A minibinder against a 3-oxoacyl-[acyl-carrier protein] reductase

The target, 3-oxoacyl-[acyl-carrier protein] reductase from Gracilibacillus boraciitolerans (possibly only one domain of it): MTHRTLITGASGDIGKEIAMQFANQGHLLVLHYHHNRSAIDEIISKVPKEQILDIIQADLSVKEGLDQFLKLLPRQLDHFIFTSGFTYFGLFQDMTDQQMDNMLHLHLKAPPWKIVQHLIPDMLHQRIGKIVMITSIWG

The starting binder, of 66 residues: SSPTVLSETEIIIETEKGTAKITYSSYVVRTEDGKPYLVHEMDLEFDSDDFEDDVLEVLKYFLLFV

Modelled complex:
């Protein structure tokens, strides 16, 4: 079975490594990014063109960006890798109310859950799925 | 460079519609520059497509509390 894999934040350091690893395993990739297209272009230069299903630019931290992103997703994705571009988790006490709202919206309340809700029917139909959530750790 | 595994569990959902298996693990990985990342991984296996609400309820706990 050829896996069809969504990687959010694929332009980040960990997202790029994951994209290369899944490409080397024969996965077909949907690559999401917000700001850094040049990092996406680097991935594309190293991966066979036929393994790139789509490249989607979106700001997932806002409802309109998430809604448009979900409309653009190809069907029958069976792997979902959610990466965080950053986290304020260890700095909750120092955050403004707006910074805390943005972090909770992106990481805890909306985007990964909404994306999972969108993908689960296809994973059920295909009888398998994998969901990976990745956050950075301040050490 | 083996990851440090923090937690592993298996959840089996059995209904009159069939069986769903959710295998959860969490672990730490590091990129070459030594920066650590916490990984929560869920593998899903189903024997039918009738579990959507049941599966979403279980995943909700993992996504909100992990």
């Amino acid at each position: 079975m050829t896996h069809r894999t969504l990687i959010t934040g694929a332009s980040g350091d960990i997202g790029k490594e994951i994209a290369m690893q899944f490409a080397n395993q024969g996965h077909l990739l949907v690559l999401h990014y917000h700001h850094n297209r040049s990092a996406i272009d680097e991935i594309i230069s190293k991966v066979p063109k036929e393994q790139i299903l789509d490249i989607i630019q979106a700001d997932l931290s806002v409802k309109e960006g998430l809604d448009q992103f979900l409309k653009l997703l190809p069907r029958q994705l069976d792997h979902f890798i959610f990466t965080s571009g950053f986290t304020y988790f260890g700095l909750f006490q120092d955050m403004t109310d707006q910074q805390m709202d943005n972090m909770l919206h992106l990481h805890l309340k909306a985007p990964p859950w909404k994306i999972v809700q969108h993908l689960i029917p296809d994973m059920l139909h295909q009888r398998i799925g994998k969901i990976v959530m990745i956050t950075s750790i301040w050490g | 460079s083996s990851p440090t595994v923090l937690s592993e569990t298996e959840i089996i959902i059995e209904t009159e519609k069939g069986t769903a298996k959710i295998t959860y693990s969490s672990y730490v990985v590091r990129t070459e520059d030594g920066k650590p990342y916490l990984v929560h991984e869920m593998d899903l296996e189903f024997d039918s497509d009738d579990f959507e609400d049941d599966v979403l309820e279980v995943l909700k706990y993992f996504l909100l509390f992990v």

The site combines a strand with a neighboring helical surface. The binder's third strand forms backbone hydrogen bonds along the target from G129 to I137, while its helix lies against the target's W113, Q117, I120 and L124. Mutations always refer to the binder, and residues numbered above 66 always belong to the target. Computation, rather than measurement, supplies every structure and outcome here. Each trial modifies the current lead, initially the starting binder.

Trial 1 is S26A/P36K/H40E. S26 has no lasting contact, P36 pairs with and rests against I137, and H40 pairs with M133. With these mutations, predicted binding comes out about equal to that of the lead, which stays. K36 loses the side-chain contact, but both backbone bonds survive, which probably explains the tolerance.

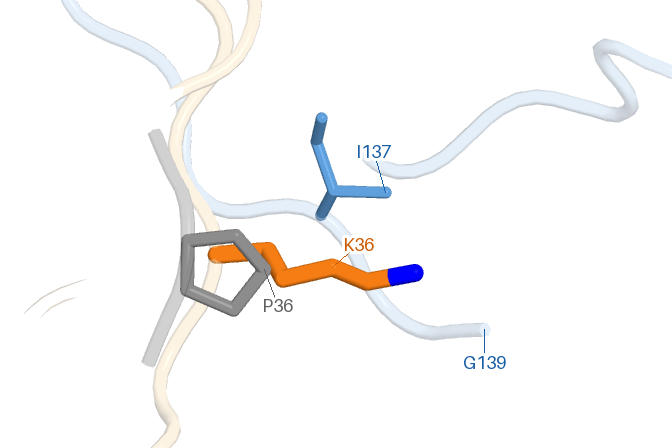
P36K near the target's I137 and G139, with the old side chain gray, the new one orange and target residues blue. These views use one predicted model apiece and draw its polar contacts as dashes; the description keeps to bonds found in a majority of the models.

Trial 2 is L38Q/M42F/F46Q. On the strand, L38 touches I137 and M42 touches I131, while F46 nestles among M123, L124, R127 and I128 and bonds to the R127 backbone. Given these changes, the variant is expected to fall far short of the lead in binding. Q38 and F42 keep their contacts, but Q46 reaches only L124. Losing the ring is the likeliest cause, though it is not tested alone.

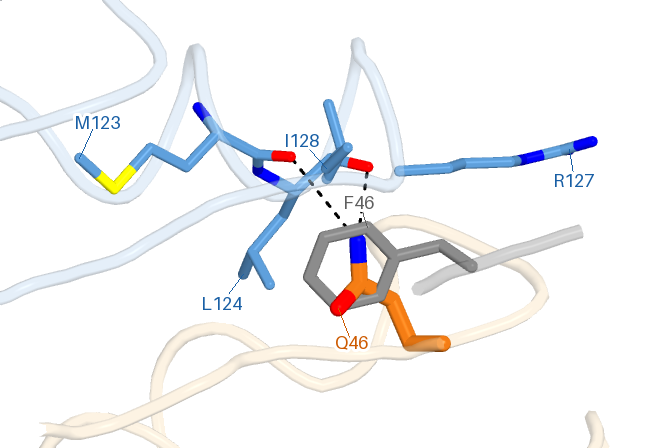
F46Q with the target's M123, L124, R127 and I128.

Trial 3, S48Q, alters a loop residue that grazes L124 and R127. The mutation is predicted to leave affinity as it is, and is not kept. Glutamine remains just as peripheral, so its extra length apparently finds no use.

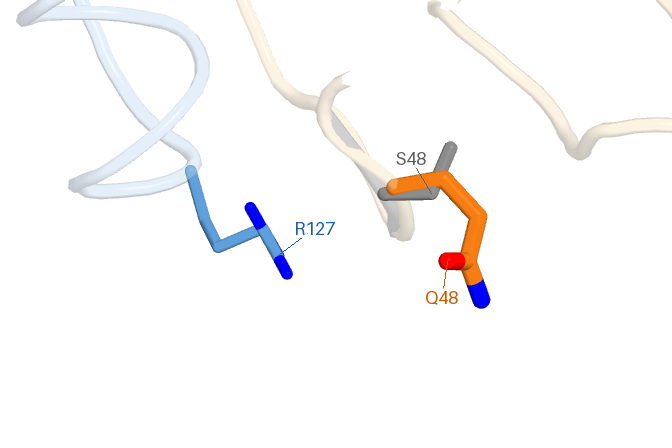
S48Q beside the target's R127.

Trial 4 is M42R/L56F/L63M. M42 lies on I131, L56 on W113, Q117 and I120, and L63 on W113. For this combination, the model expects binding to fall. R42 keeps only its backbone bond, F56 moves to I120 and L124, and M63 moves to I120. A charge beside hydrophobic I131 or the shifted helix contacts could be responsible.

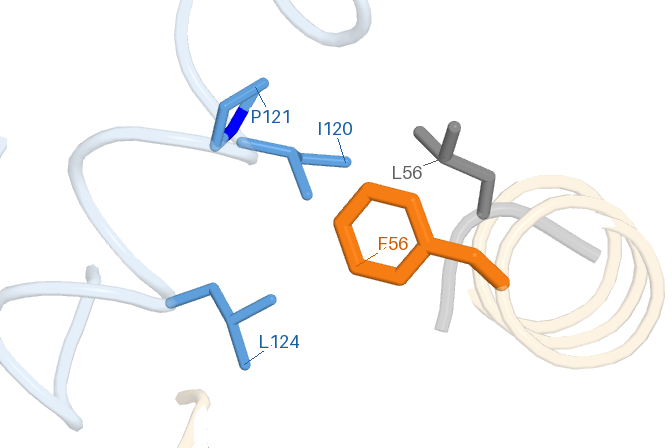
L56F with the target's I120, P121 and L124, the old binder laid onto the new pose.

Trial 5 is P36R/D49E/L63M. P36 rests on I137, D49 on L124 and L63 on W113. With these mutations, predicted binding comes out stronger, and the variant becomes the current lead. R36 retains the I137 contacts. E49 hydrogen-bonds to H125 and forms a salt bridge with R127, while M63 touches W113 and M133 and makes a backbone hydrogen bond to K109. The longer acid and flexible methionine plausibly reach partners their predecessors miss, but the credit cannot be divided.

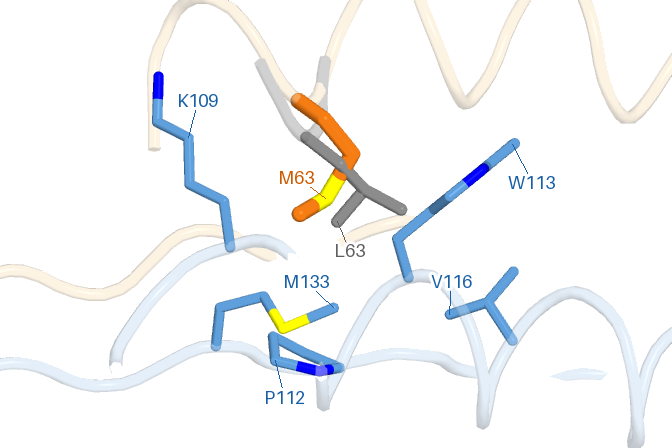
L63M with the target's K109, P112, W113, V116 and M133.

Trial 6 is F46W/S48D/M63F. F46 occupies the patch from M123 to I128, S48 skirts it, and M63 contacts K109, W113 and M133. Given these changes, the variant is expected to bind far more weakly than the lead. W46 gains a hydrogen bond to the L124 backbone but loses I128, and D48 stays marginal. F63 adds P112 and V116 but gives up the K109 bond. Either larger ring may fit poorly despite its new contacts.

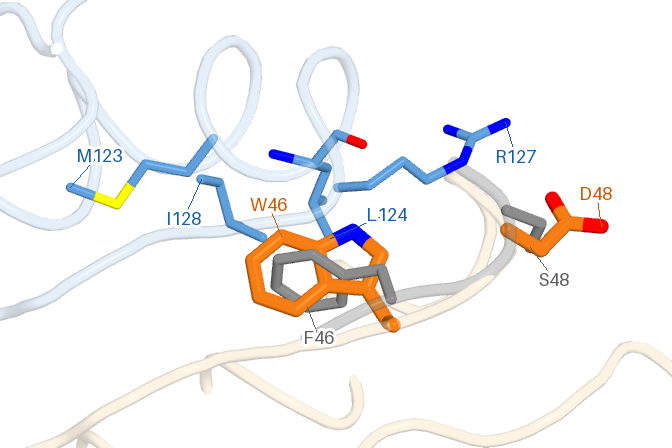
F46W and S48D with the target's M123, L124, R127 and I128.

Trial 7 is E41K/L44H/V66I. E41 forms a salt bridge with K130, L44 pairs with and lies against G129, and V66 touches M133. The set is predicted to weaken affinity greatly. K41 now puts a positive charge beside K130, H44 presses a polar ring against M123 and I131, and I66 stays on M133. Repulsion and the burial of histidine are both plausible costs.

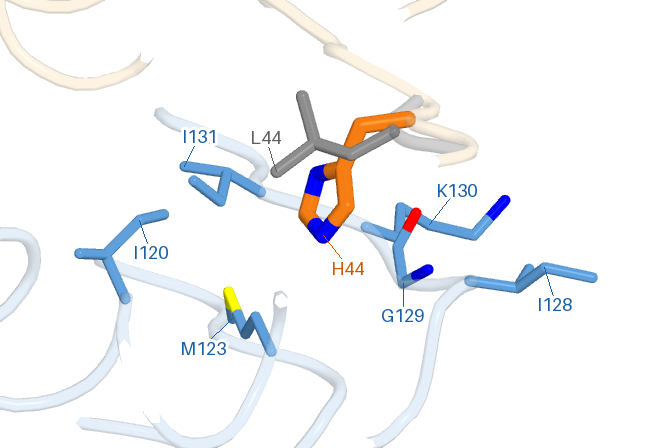
L44H with the target's I120, M123 and I128 through I131.

Trial 8, V66Q, changes the terminal residue, which rests on M133. The model expects binding to hold, and the lead is unchanged. Q66 leaves M133 and only brushes K109, suggesting that the terminal contact contributes little.

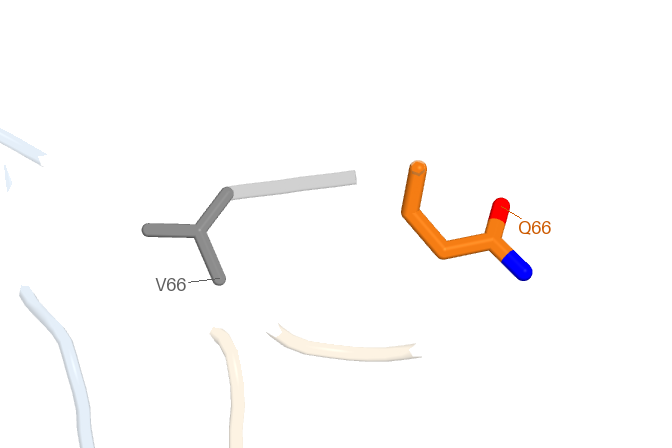
V66Q, with the old binder laid onto the new pose and no target residue close enough to draw.

Trial 9, L64M, concerns a helix residue in faint contact with K109. With methionine, predicted binding comes out about equal to the lead's, and leucine stays. M64 makes a backbone hydrogen bond to K109, evidently without net benefit.

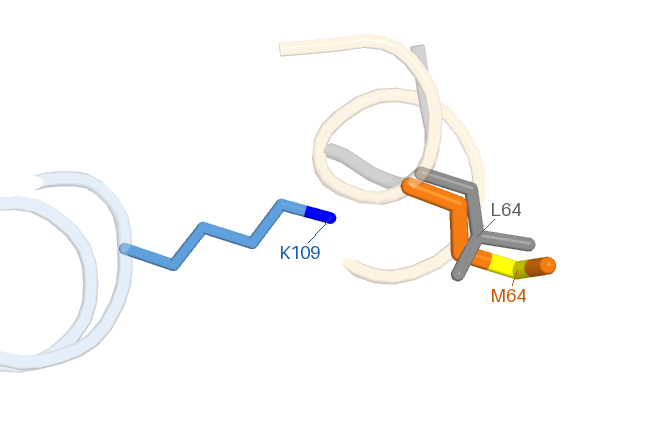
L64M beside the target's K109.

Trial 10, L56D, replaces the leucine lying on W113, Q117 and I120. Given aspartate, the variant is expected to match the lead in binding, and is not adopted. D56 loses I120 but still touches W113 and hydrogen-bonds to Q117, while the binder's V55 takes up contact with I120. These gains may offset the loss.

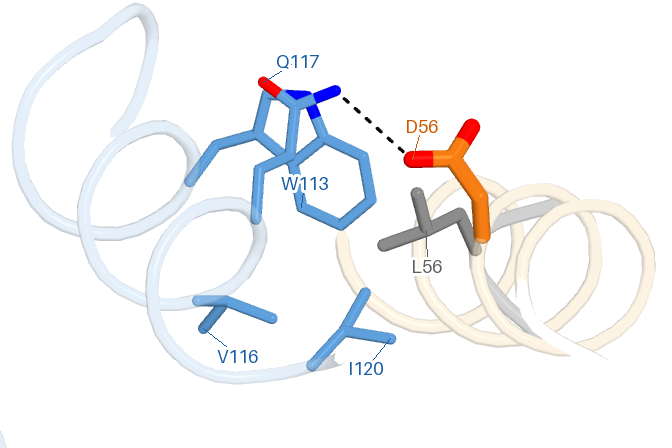
L56D with the target's W113, V116, Q117 and I120.

Trial 11 is E45K/F46M/D47V. E45 and D47 make only glancing contact with R127, on either side of the closely packed F46. The mutations are predicted to weaken affinity sharply. K45 and V47 remain peripheral, M46 keeps only its backbone bond, and the salt bridge from E49 to R127 disappears. Lost packing at position 46 is again suspect, although removing two acids near R127 may also matter.

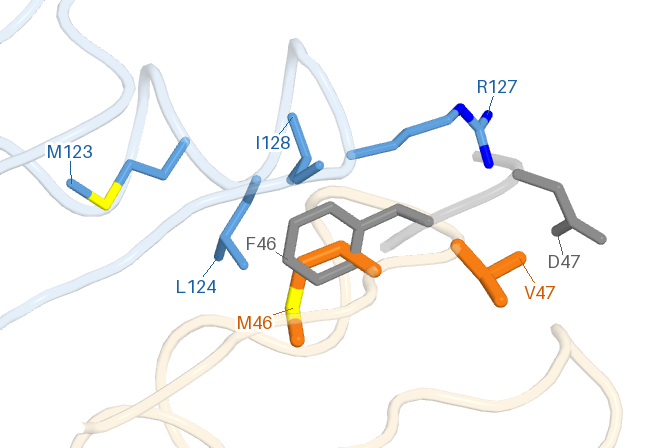
F46M and D47V with the target's M123, L124, R127 and I128.

Trial 12 is M42R/L44M/E52A. M42 touches I131, L44 touches G129 and E52 touches L124. For this variant, the model expects binding to fall. R42 and M44 preserve the strand pairing and both reach I131, but A52 scarcely meets the target. The shortened side chain or the charge at position 42 may account for the decline.

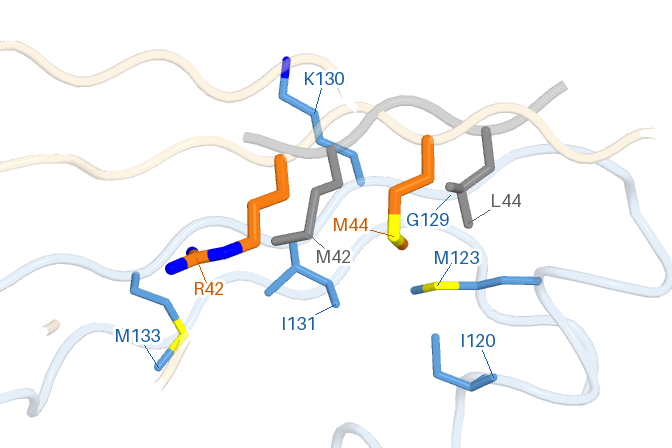
L44M and M42R with the target's I120, M123, G129, K130, I131 and M133.

Trial 13, F51L, changes a loop residue resting on L124. With leucine, predicted binding comes out stronger, and this variant becomes the current lead. L51 itself hardly touches L124, but L44 regains I131 and M63 reaches P112. The smaller side chain may let the rest of the binder settle against the target.

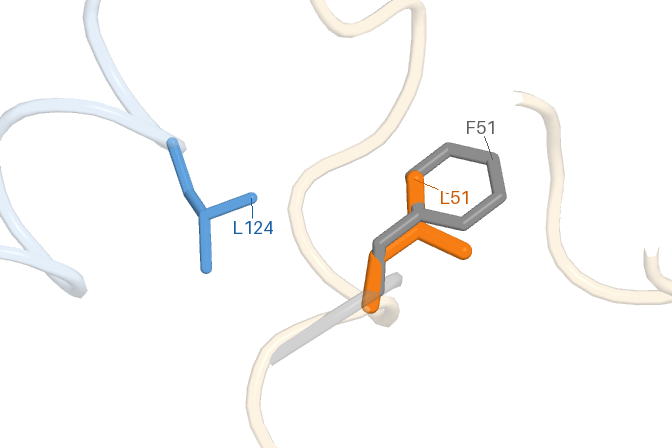
F51L beside the target's L124.

Trial 14 is L38K/M42F/D54E. L38 lies on I137 and M42 on I131, while D54 has no persistent contact. Given these mutations, the variant is expected to equal the lead in binding, so the lead stands. K38 and F42 retain their packing and backbone bonds, and E54 remains uninvolved. The tolerance of F42 here strengthens the case against F46Q in trial 2.

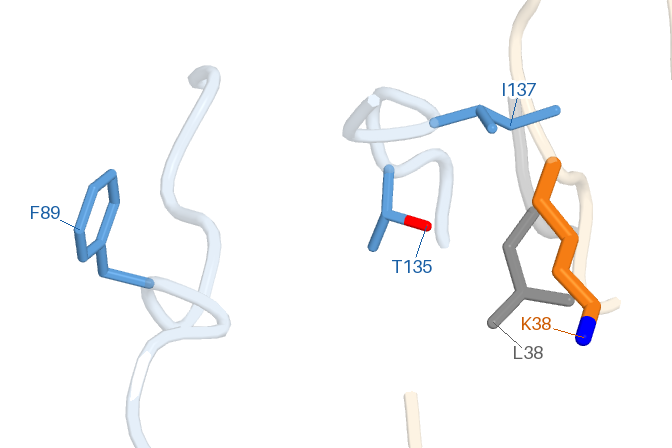
L38K with the target's F89, T135 and I137.

Trial 15, L51W, replaces the leucine that grazes L124. The mutation is predicted to weaken affinity. W51 gains no contact, while L44 loses I131 and F46 loses I128. Leucine thus outperforms both aromatic residues here, perhaps because bulk disturbs neighboring packing.

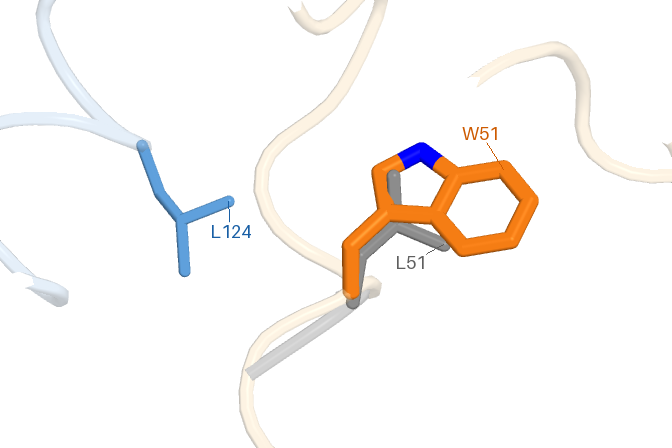
L51W beside the target's L124.

Trial 16, L56H, returns to the leucine on W113, Q117 and I120. For histidine, the model expects binding to fall. H56 hydrogen-bonds to Q117 and loses I120, as aspartate did, so polarity alone cannot explain the result. This time V55 does not take up I120 and E49 loses its salt bridge, which may make the difference.

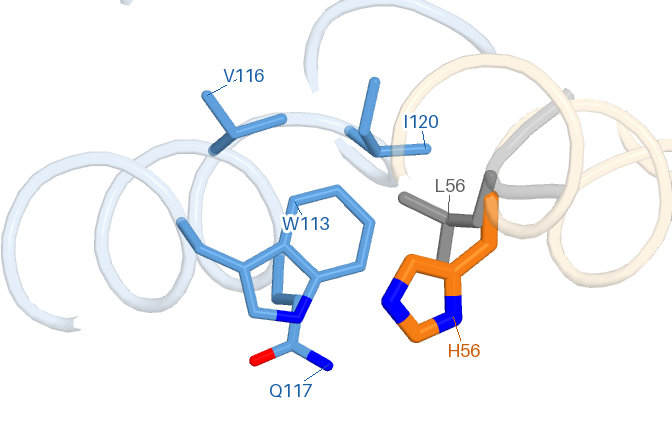
L56H with the target's W113, V116, Q117 and I120.

Trial 17 is E41D/L44H/K60E. E41 bridges to K130 and touches V132, L44 lies on G129 and I131, and K60 on W113. With these mutations, predicted binding comes out weaker than for the lead. D41 keeps the salt bridge but loses V132, H44 adds a hydrogen bond to the G129 backbone, and E60 still touches W113. Histidine may suit the hydrophobic surroundings poorly, though the other changes could contribute.

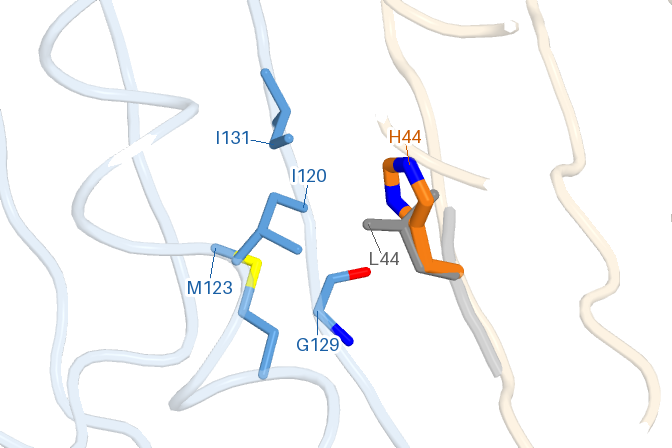
L44H with the target's I120, M123, G129 and I131.

Trial 18 is R36K/L38K/K60R. R36 and L38 both rest on I137, and K60 on W113. Given these mutations, the variant is expected to bind about as well as the lead, and is not kept. K38 loses its contact with I137, but the backbone bonds persist and K36 and R60 keep their partners, probably enough to preserve the fit.

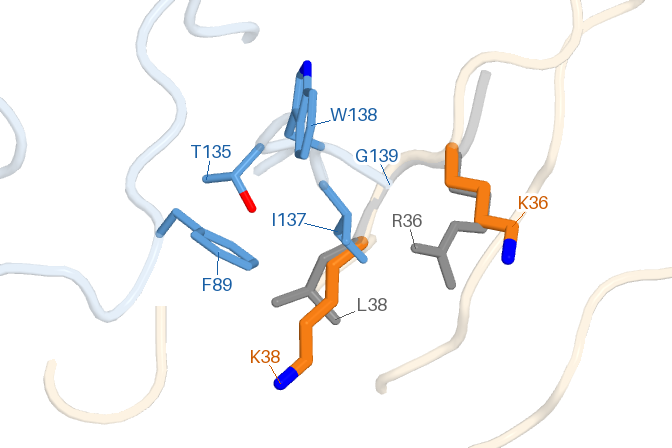
L38K and R36K with the target's F89, T135, I137, W138 and G139.

The best design comes from trial 13 and carries P36R/D49E/F51L/L63M. Its interface is modelled with confidence, and it is predicted to bind more strongly than the starting binder.

Its sequence: SSPTVLSETEIIIETEKGTAKITYSSYVVRTEDGKRYLVHEMDLEFDSEDLEDDVLEVLKYFMLFV

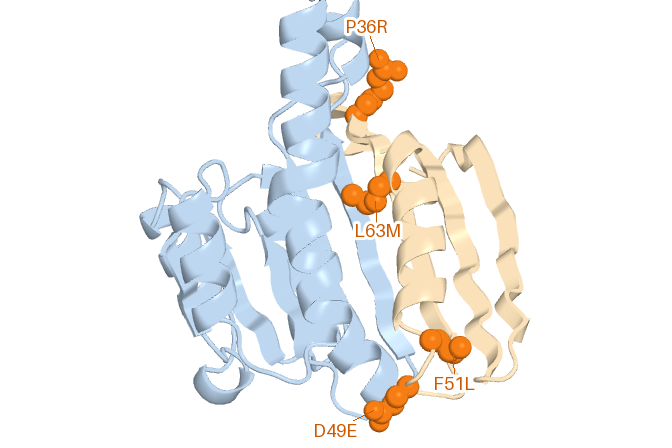
The final complex, with the target pale blue, the binder pale orange and side chains that differ from the start as orange spheres.

The predictions favor a binder strand paired with the target through positions 36, 38, 40, 42, 44 and 46. Side chains can vary at the first three, whereas the others appear to prefer hydrophobic residues: methionine or phenylalanine at 42, leucine at 44 and phenylalanine at 46. Every variant replacing F46 fares much worse, although none changes it alone. Glutamates at 41 and 49 complement the target's K130 and R127.

In the loop and helix, the predictions favor leucine over an aromatic residue at 51, leucine or aspartate at 56, and methionine at 63 against W113 and M133, the last supported only in combination. Positions 48, 64 and 66 are indifferent to the single substitutions tried. Best avoided are bulky rings at 51 and histidine at 56 and, less certainly, lysine at 41, arginine at 42, histidine at 44 and phenylalanine at 56 or 63.